Side-chain recognition between a minibinder and YclQ

The target was YclQ, a putative ABC transporter solute-binding protein from Rhodobacterales.

Target sequence: MSRHLLKSAILAVTVATSVQASDVQLTTPSGVVSVPQHPERVLSFDISVLDTLTALDVSVVGLVDPIYIPALEGLNDGTKPNIGTLFEPNFEQVFALKPDLIITGPRTMQQVDALAKIAPTVDMSPFSDDIETVVKTQTTELGALFGKQDKAAELIDQLHTSLEELRGLTAGAGKGLIVMTNGPKISVFGPGSRFGWVHETFGVEPLFEEVEAQTHGEAISFEFLHDANPDWMIIFDRTRATQSDGPIANETLDNELVAQTTAMQKGQVIYVHPADFYIATNGVRSLQDTVDQFIAAYSGAH

Starting binder, 71 residues: MTLEEFLELVKSIEDPTESEIYFYKKIGKKFKNSPNDEDVANLYIYYLIFLNYKTSKEILIKKIEEVIEKR

Computed backbone of the complex, before any changes:
């Protein structure tokens, strides 16, 4: 209940604006940074942050292209200039838009110093492997930044409730394997991997205690997948997630060895929404969508 | 693990497999377990980002070198 700065801001409230003199603290990989509340001209070069801002009803003044996420394509309504890709900013357009806050993520990390010459820039890359903590913290902090605290609390409460339900469904429901397809190639992921939160946060029992792949991201054989014989397959189509050329997951996995697995025989297969799973992994709506897919699948198996 | 040892570890990581990433995360916890050092905590987070996203190793190396130089 520290109100000594807000006493002076009480008169500003009578103007019916959300502009305040207070700063909001944002958790970043380099520590906590302070940002003045209610920035007006915001750009995001991170799709997870864009997803969360959209869920909070916060507008940006420019958009990266491609957006990757079908649910976010409606943002491209002709009113927001293209600011480049999520890897390569259009610096002239960024400068012309006169932003007062630029948000970056892991895929724009090389550009932070250059963007900071244009406007205050905050790296909101994930600060932890604990996806639940990252998403809840970032949603809370962005909510506070834009005066959307009630909406942030609502989104977080829904996510928390859904995660508790999911963990109840996954407990004792069989062993799962994360399978990435990348064109004609397959790879597997497990605990401790980038997608280890499927095991640690969603409670999907791992088939392996550690990742067994021995190659530098090279394909594993269909015989390996058949012999591993998971009860559940979580299929992530990298070709579709990155909008690359090549076979899609159901073409790659159209194989008699794969068809013989317990997972395929019992229909215990989840084709995750690829861009939500891979590109907007830490977005509050994207994570809620992924949780909802798992709840639907695991509820059908019970 | 010292900052200099951590720098050499990071420099040695080339196109790691998922098994190697798991191993490097375990080794990196030894660096993280230098308690009450804010620079170490922040560098460890950037190390995780590097391993998870395979983003520029050069940015992480630069950040480690900057911490070494200020000490």
């Amino acid at each position: 209940m520290s109100r000594h700065l807000l006493k002076s801001a009480i008169l500003a409230v009578t103007v019916a604006t959300s502009v305040q003199a207070s700063d909001v603290q944002l958790t970043t990989p380099s520590g906590v940074v302070s940002v003045p509340q209610h920035p007006e001209r915001v750009l995001s070069f991170d799709i997870s942050v864009l997803d969360t801002l959209t869920a909070l009803d916060v507008s940006v003044v420019g958009l990266v292209d491609p957006i990757y996420i079908p649910a976010l394509e409606g943002l491209n309504d002709g009113t927001k200039p293209n600011i480049g890709t999520l890897f390569e900013p259009n610096f002239e357009q960024v400068f012309a838009l006169k932003p007062d806050l630029i948000i970056t993520g892991p895929r724009t990390m090389q550009q932070v110093d250059a963007l900071a010459k244009i406007a205050p820039t905050v790296d909101m890359s994930p600060f932890s492997d604990d996806i639940e903590t990252v998403v809840k913290t970032q949603t809370t902090e962005l909510g506070a930044l834009f005066g959307k605290q009630d909406k942030a609390a609502e989104l977080i409460d829904q996510l928390h409730t859904s995660l508790e339900e999911l963990r109840g469904l996954t407990a004792g429901a069989g062993k799962g394997l994360i399978v990435m397809t990348n064109g004609p190639k397959i790879s597997v992921f497990g605990p401790g991997s980038r997608f280890g939160w499927v095991h640690e946060t969603f409670g999907v029992e791992p088939l392996f205690e550690e990742v067994e792949a021995q190659t530098h991201g090279e394909a594993i054989s269909f015989e390996f997948l058949h012999d591993a014989n998971p009860d559940w397959m979580i299929i992530f189509d990298r070709t579709r997630a990155t909008q690359s050329d090549g076979p899609i997951a159901n073409e790659t996995l159209d194989n008699e060895l794969v068809a013989q697995t317990t997972a395929m025989q019992k229909g215990q297969v989840i084709y995750v929404h690829p861009a939500d799973f891979y590109i907007a992994t830490n977005g509050v709506r994207s994570l809620q969508d992924t949780v909802d897919q798992f709840i639907a699948a695991y509820s059908g198996a019970h | 693990m010292t900052l200099e040892e951590f720098l050499e570890l990071v420099k040695s990581i080339e196109d790691p497999t998922e098994s190697e990433i798991y191993f490097y995360k375990k080794i990196g916890k030894k660096f993280k377990n230098s308690p009450n050092d804010e620079d170490v905590a922040n560098l460890y987070i950037y190390y995780l980002i590097f391993l998870n996203y395979k983003t520029s190793k050069e940015i992480l190396i630069k950040k480690i070198e900057e911490v070494i130089e200020k000490r």

The site consisted mostly of loops. Target Pro29, Pro106, Met109 and Phe127 offered nonpolar surface to binder helix 3, which also met the charged Asp129 and Arg194. Binder helix 2 lay against target Phe189, Gly192 and Ala213. A script chose the swaps, applying each set to the best design so far. All structures and outcomes were predictions, with no affinity measurements behind them.

1. P16F, S19L, E20P and I45T together underperformed the start in silico by a wide margin. Binder Ser19 had hydrogen-bonded to the backbone of target Ala213, and Ile45 had rested on target Pro29 and Phe127. No reliable binding pose emerged. Losing these contacts, or placing proline in helix 2, could have been responsible.

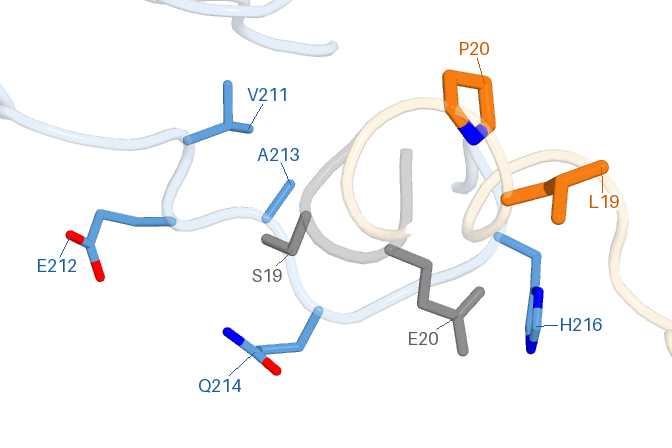
S19L and E20P laid onto the earlier pose near target Glu212 and Ala213, with old side chains gray, new ones orange and target residues blue. Each close-up shows one of several predicted models, with close polar atoms joined by dashes; the description keeps to bonds found in a majority of the models.

2. With K25L, N42E, I45K and I59V, the modelled interaction became much weaker, and the binder could not be placed with confidence. Its Lys45 put charge where isoleucine had covered target Pro29 and Phe127, while Val59 shortened a helix 4 side chain that had met target Met109 and Gln110. Neither effect was isolated.

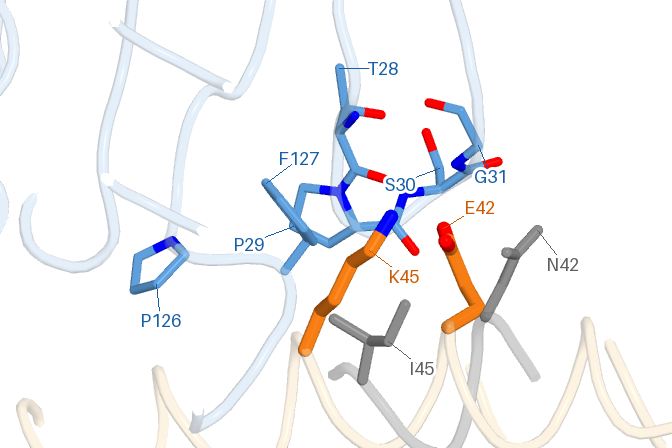
I45K and N42E on the earlier pose, near target Pro29, Ser30 and Phe127.

3. T17D and V67I came out behind in the prediction. Neither binder Thr17, in a loop, nor Val67, in helix 4, had touched the target steadily. The variant's placement was uncertain, and the old contacts did not explain why.

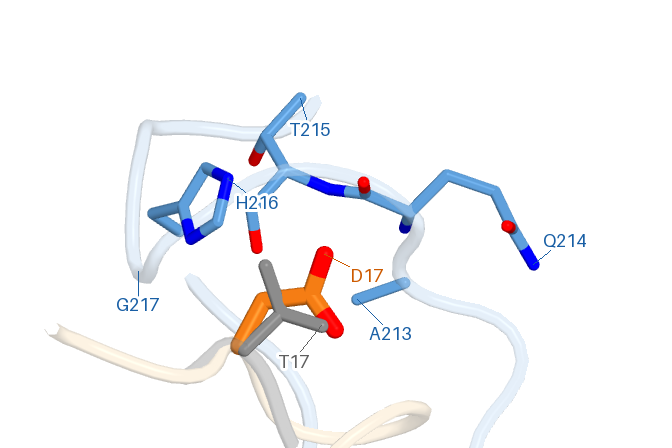
T17D on the earlier pose, beside target Ala213 to Gly217.

4. The predicted effect of K54D and S56P was positive, and both were carried forward. In the binder loop after helix 3, Ser56 had only grazed target Gln110, whereas proline settled against it. The ring may also have stiffened the loop. Position 54 made no lasting contact either way, but might have contributed indirectly.

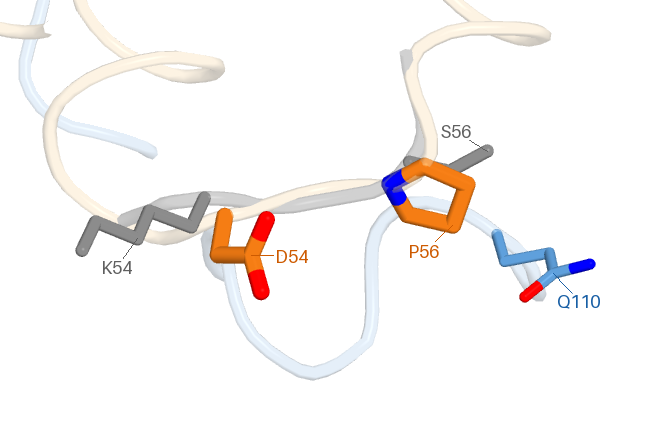
S56P and K54D with target Gln110.

5. I49L and N52D fell far behind the best design so far in the prediction. On binder helix 3, Ile49 had lain against target Pro29 and Met109, and Asn52 had hydrogen-bonded to target Asp129. No dependable pose remained. In this setting, the new carboxylate may have been repelled by that aspartate.

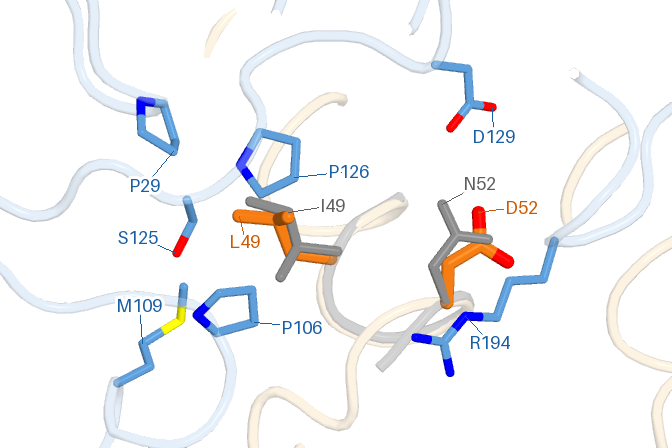
I49L and N52D on the earlier pose, near target Pro29, Met109 and Asp129.

6. S19L and L48I greatly weakened the modelled interaction, leaving the pose unresolved. Binder Ser19 had by now only skimmed target Gln214 to Glu218, and Leu48 had brushed target Asp129. Such light contacts explained little, although leucine may have suited that largely polar stretch poorly.

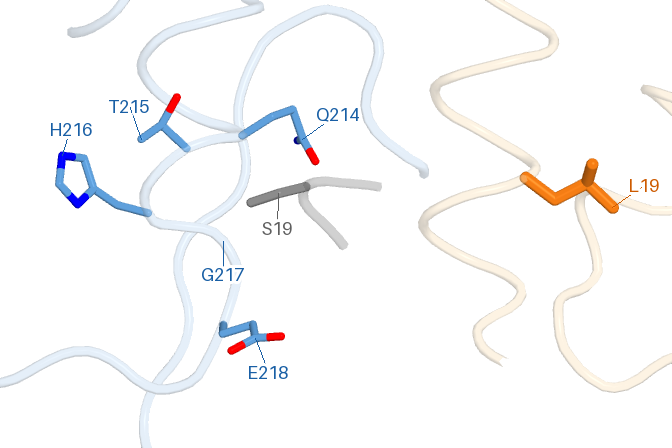
S19L on the earlier pose, beside target Gln214 to Glu218.

7. Y22T, F23K, I49L and N52D outperformed the best design so far in silico, and all four were kept. On binder helix 2, Thr22 met target Ser193 in place of Gly192 and Val211, and Lys23 reached target Glu212, which also gained a salt bridge to binder Lys26. Leu49 kept target Pro29 but exchanged Met109 for Ser125. Asp52 lay against target Arg194 and hydrogen-bonded to it through the binder backbone. Since I49L and N52D had fared poorly in trial 5, the helix 2 swaps presumably allowed an arrangement that accommodated them.

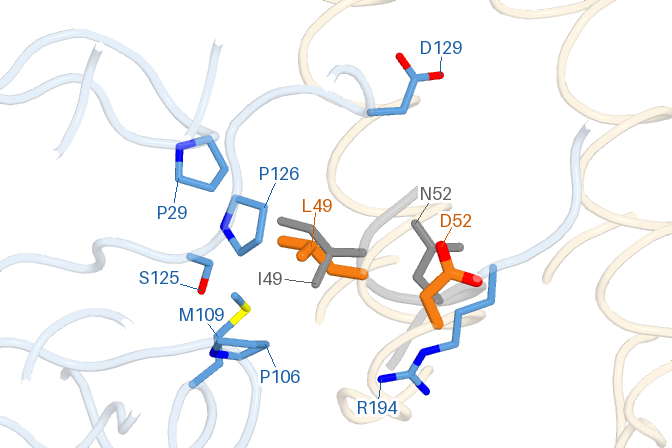
I49L and N52D with target Pro29, Ser125, Asp129 and Arg194.

8. T55R had a negative predicted effect. Threonine in this binder loop had touched target Pro106 and Met109; arginine added a hydrogen bond to the Pro106 backbone but gave up Met109. Binder Tyr53 also lost target Pro126 and Asn282, suggesting that the new bond cost more than it returned.

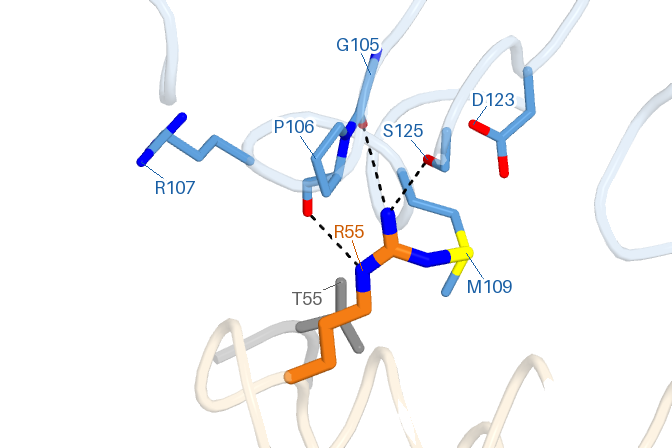
T55R with target Pro106 and Met109.

9. E18D, K25L, D52E and Y53L underperformed heavily in silico, with no trustworthy pose. All four altered interface residues. Binder Glu18 had lain on target Met180 and Phe189, Lys25 had bonded to the target Ser193 backbone, Asp52 had engaged target Arg194, and Tyr53 had bonded to target Asn282. Leucines could not supply those side-chain hydrogen bonds, though the loss could not be apportioned.

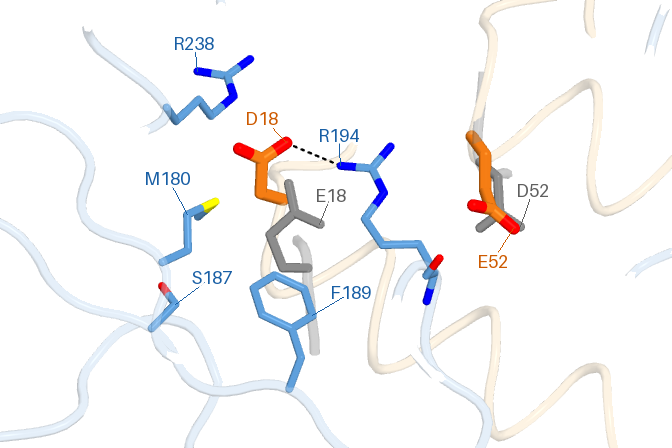
E18D and D52E with target Met180, Phe189 and Arg194.

10. T22Y and N42R left the modelled interaction about the same and were not adopted. Binder Tyr22 hydrogen-bonded to the backbones of target Pro191 and Val211, and Arg42, on helix 3, leaned on target Ser30. Meanwhile binder Glu18 lost target Met180, and Lys26 switched its salt bridge from target Glu212 to Glu210. Gains and losses apparently cancelled.

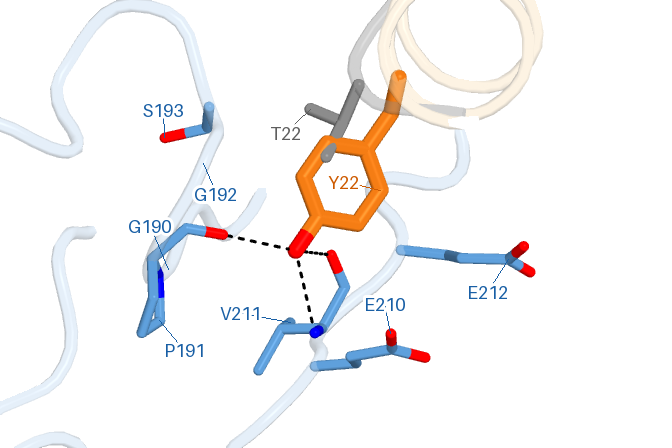
T22Y with target Pro191, Ser193 and Val211.

11. For E18D, Y46R, L49I and T55S, the predicted effect was strongly negative, and no clear pose resulted. Binder Tyr46, on helix 3, had covered target Pro29, Ser30 and Met109, a mostly nonpolar patch probably ill suited to arginine. The other swaps trimmed or reshaped contacting side chains and may have added to the loss.

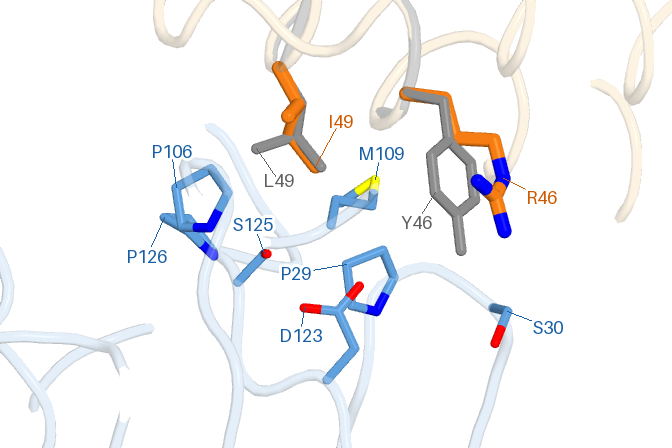
L49I and Y46R on the earlier pose, near target Pro29, Met109 and Ser125.

12. I45K alone came out far behind in the prediction. Binder Ile45 had spanned target Pro29 and Phe127, but lysine retained only Pro29. A new hydrogen bond from binder Ser19 to target Thr215 did not compensate. The patch appeared to need a hydrophobic partner, consistent with trials 1 and 2.

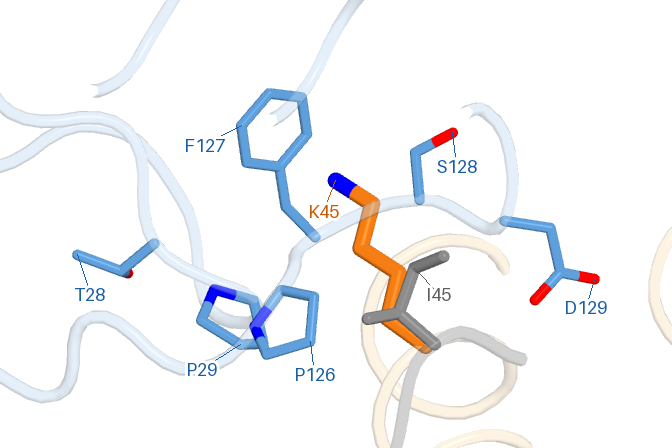
I45K with target Pro29 and Phe127.

13. After T22L, N42V, Y46K and P56N, the modelled interaction was far weaker and its geometry doubtful. As in trial 11, a positive charge replaced the binder ring on target Pro29 and Met109. The proline against target Gln110 and the threonine against target Ser193 went too, so no single cause could be assigned.

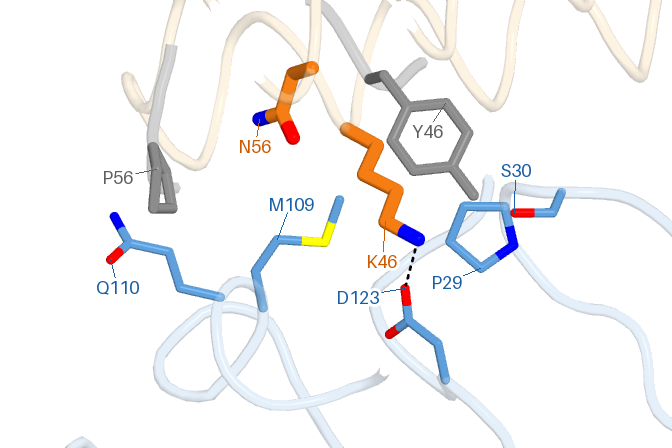
Y46K and P56N with target Pro29, Met109 and Gln110.

14. Y53V underperformed sharply in silico. At the end of binder helix 3, tyrosine had contacted target Pro106 and Pro126 while hydrogen-bonding to Asn282. Valine kept only Pro106, probably for lack of reach and a hydroxyl. Binder helix 2 also lost contacts with target Met180, Ser193 and Glu212, despite gaining a salt bridge to Glu210.

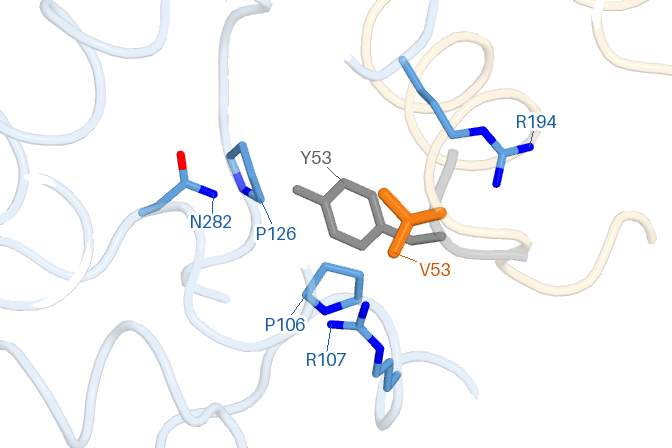
Y53V with target Pro106, Pro126 and Asn282.

15. N42R by itself was about neutral in the prediction and was not kept. Arginine met target Ser30 more fully than asparagine had, and binder Tyr46 bonded to that serine's backbone. A backbone bond to target Arg194 shifted from binder Asp52 to Leu51. The extra contact brought no evident benefit.

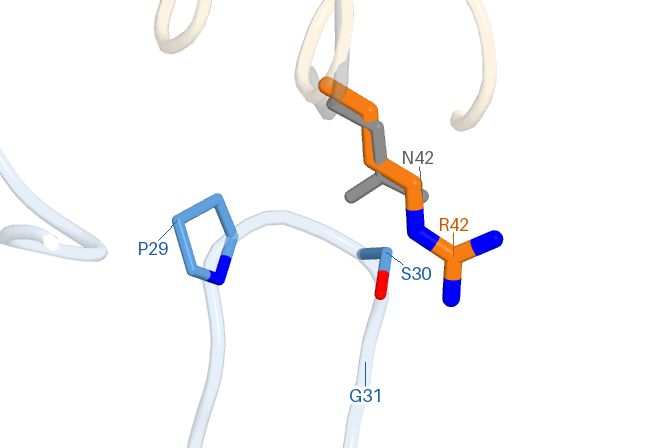
N42R with target Pro29, Ser30 and Gly31.

16. K25H, Y44H, L48G and Y53F had a large negative predicted effect. Binder His25 lost lysine's bond to target Ser193, and positions 44 and 48 no longer reached target Asp129. Phe53 touched target Pro106 and Arg107 but lost Pro126 and Asn282. Its missing hydroxyl may have mattered, as may glycine's tendency to loosen helices.

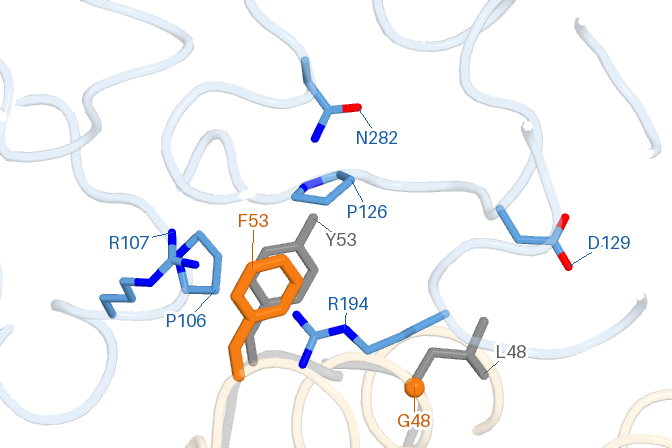
Y53F and L48G with target Pro106, Asp129 and Asn282.

17. P35E came out ahead in the prediction and was kept. Neither side chain at this binder helix 2 position held a target contact. Elsewhere, binder Lys29 gained a salt bridge to target Asp129, while binder Lys26 and Tyr46 bonded to the backbones of target Pro191 and Ser30, respectively. Removing proline may have let the helix sit more favorably.

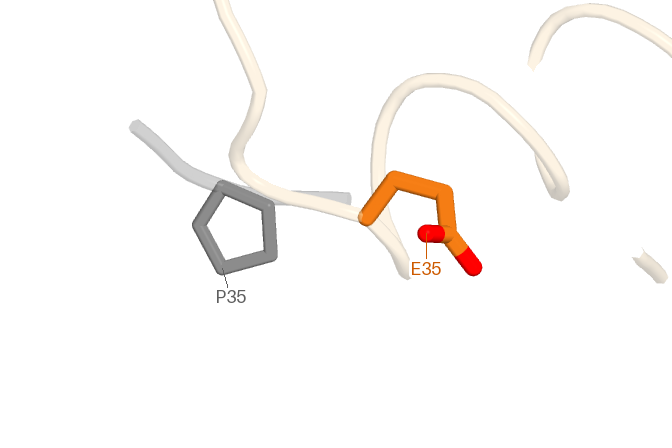
P35E, with the old binder laid onto the new pose and no target residue close enough to draw.

The overall best design came from trial 17 and far outperformed the start in silico, with a confidently predicted interface. It carried Y22T, F23K, P35E, I49L, N52D, K54D and S56P.

Final sequence: MTLEEFLELVKSIEDPTESEITKYKKIGKKFKNSENDEDVANLYIYYLLFLDYDTPKEILIKKIEEVIEKR

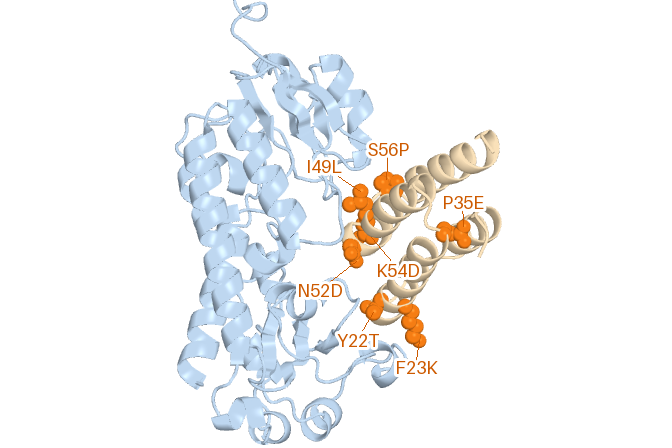
The final complex, with the target pale blue, the binder pale orange and side chains differing from the start as orange spheres.

The predictions favored a hydrophobic center on binder helix 3. Single swaps supported nonpolar Ile45 against target Pro29 and Phe127, and Tyr53, whose ring and hydroxyl could span target Pro106, Pro126 and Asn282. They also favored compact Thr55 over arginine and, away from the interface, Glu35 over proline.

Support for other positions came from contacts and grouped swaps. Binder Tyr46 and Leu49 covered target Pro29, Pro56 met target Gln110, and Asp52 lay against target Arg194, although the Leu49 and Asp52 pair was favored only alongside the helix 2 swaps. Binder lysines 23, 25, 26 and 29 complemented target Glu212, Asp129 and exposed backbone. The predictions disfavored lysine at binder position 45, a small side chain at 53 and, less certainly, positive charge at 46, and they gave little reward for new hydrogen bonds that displaced existing packing.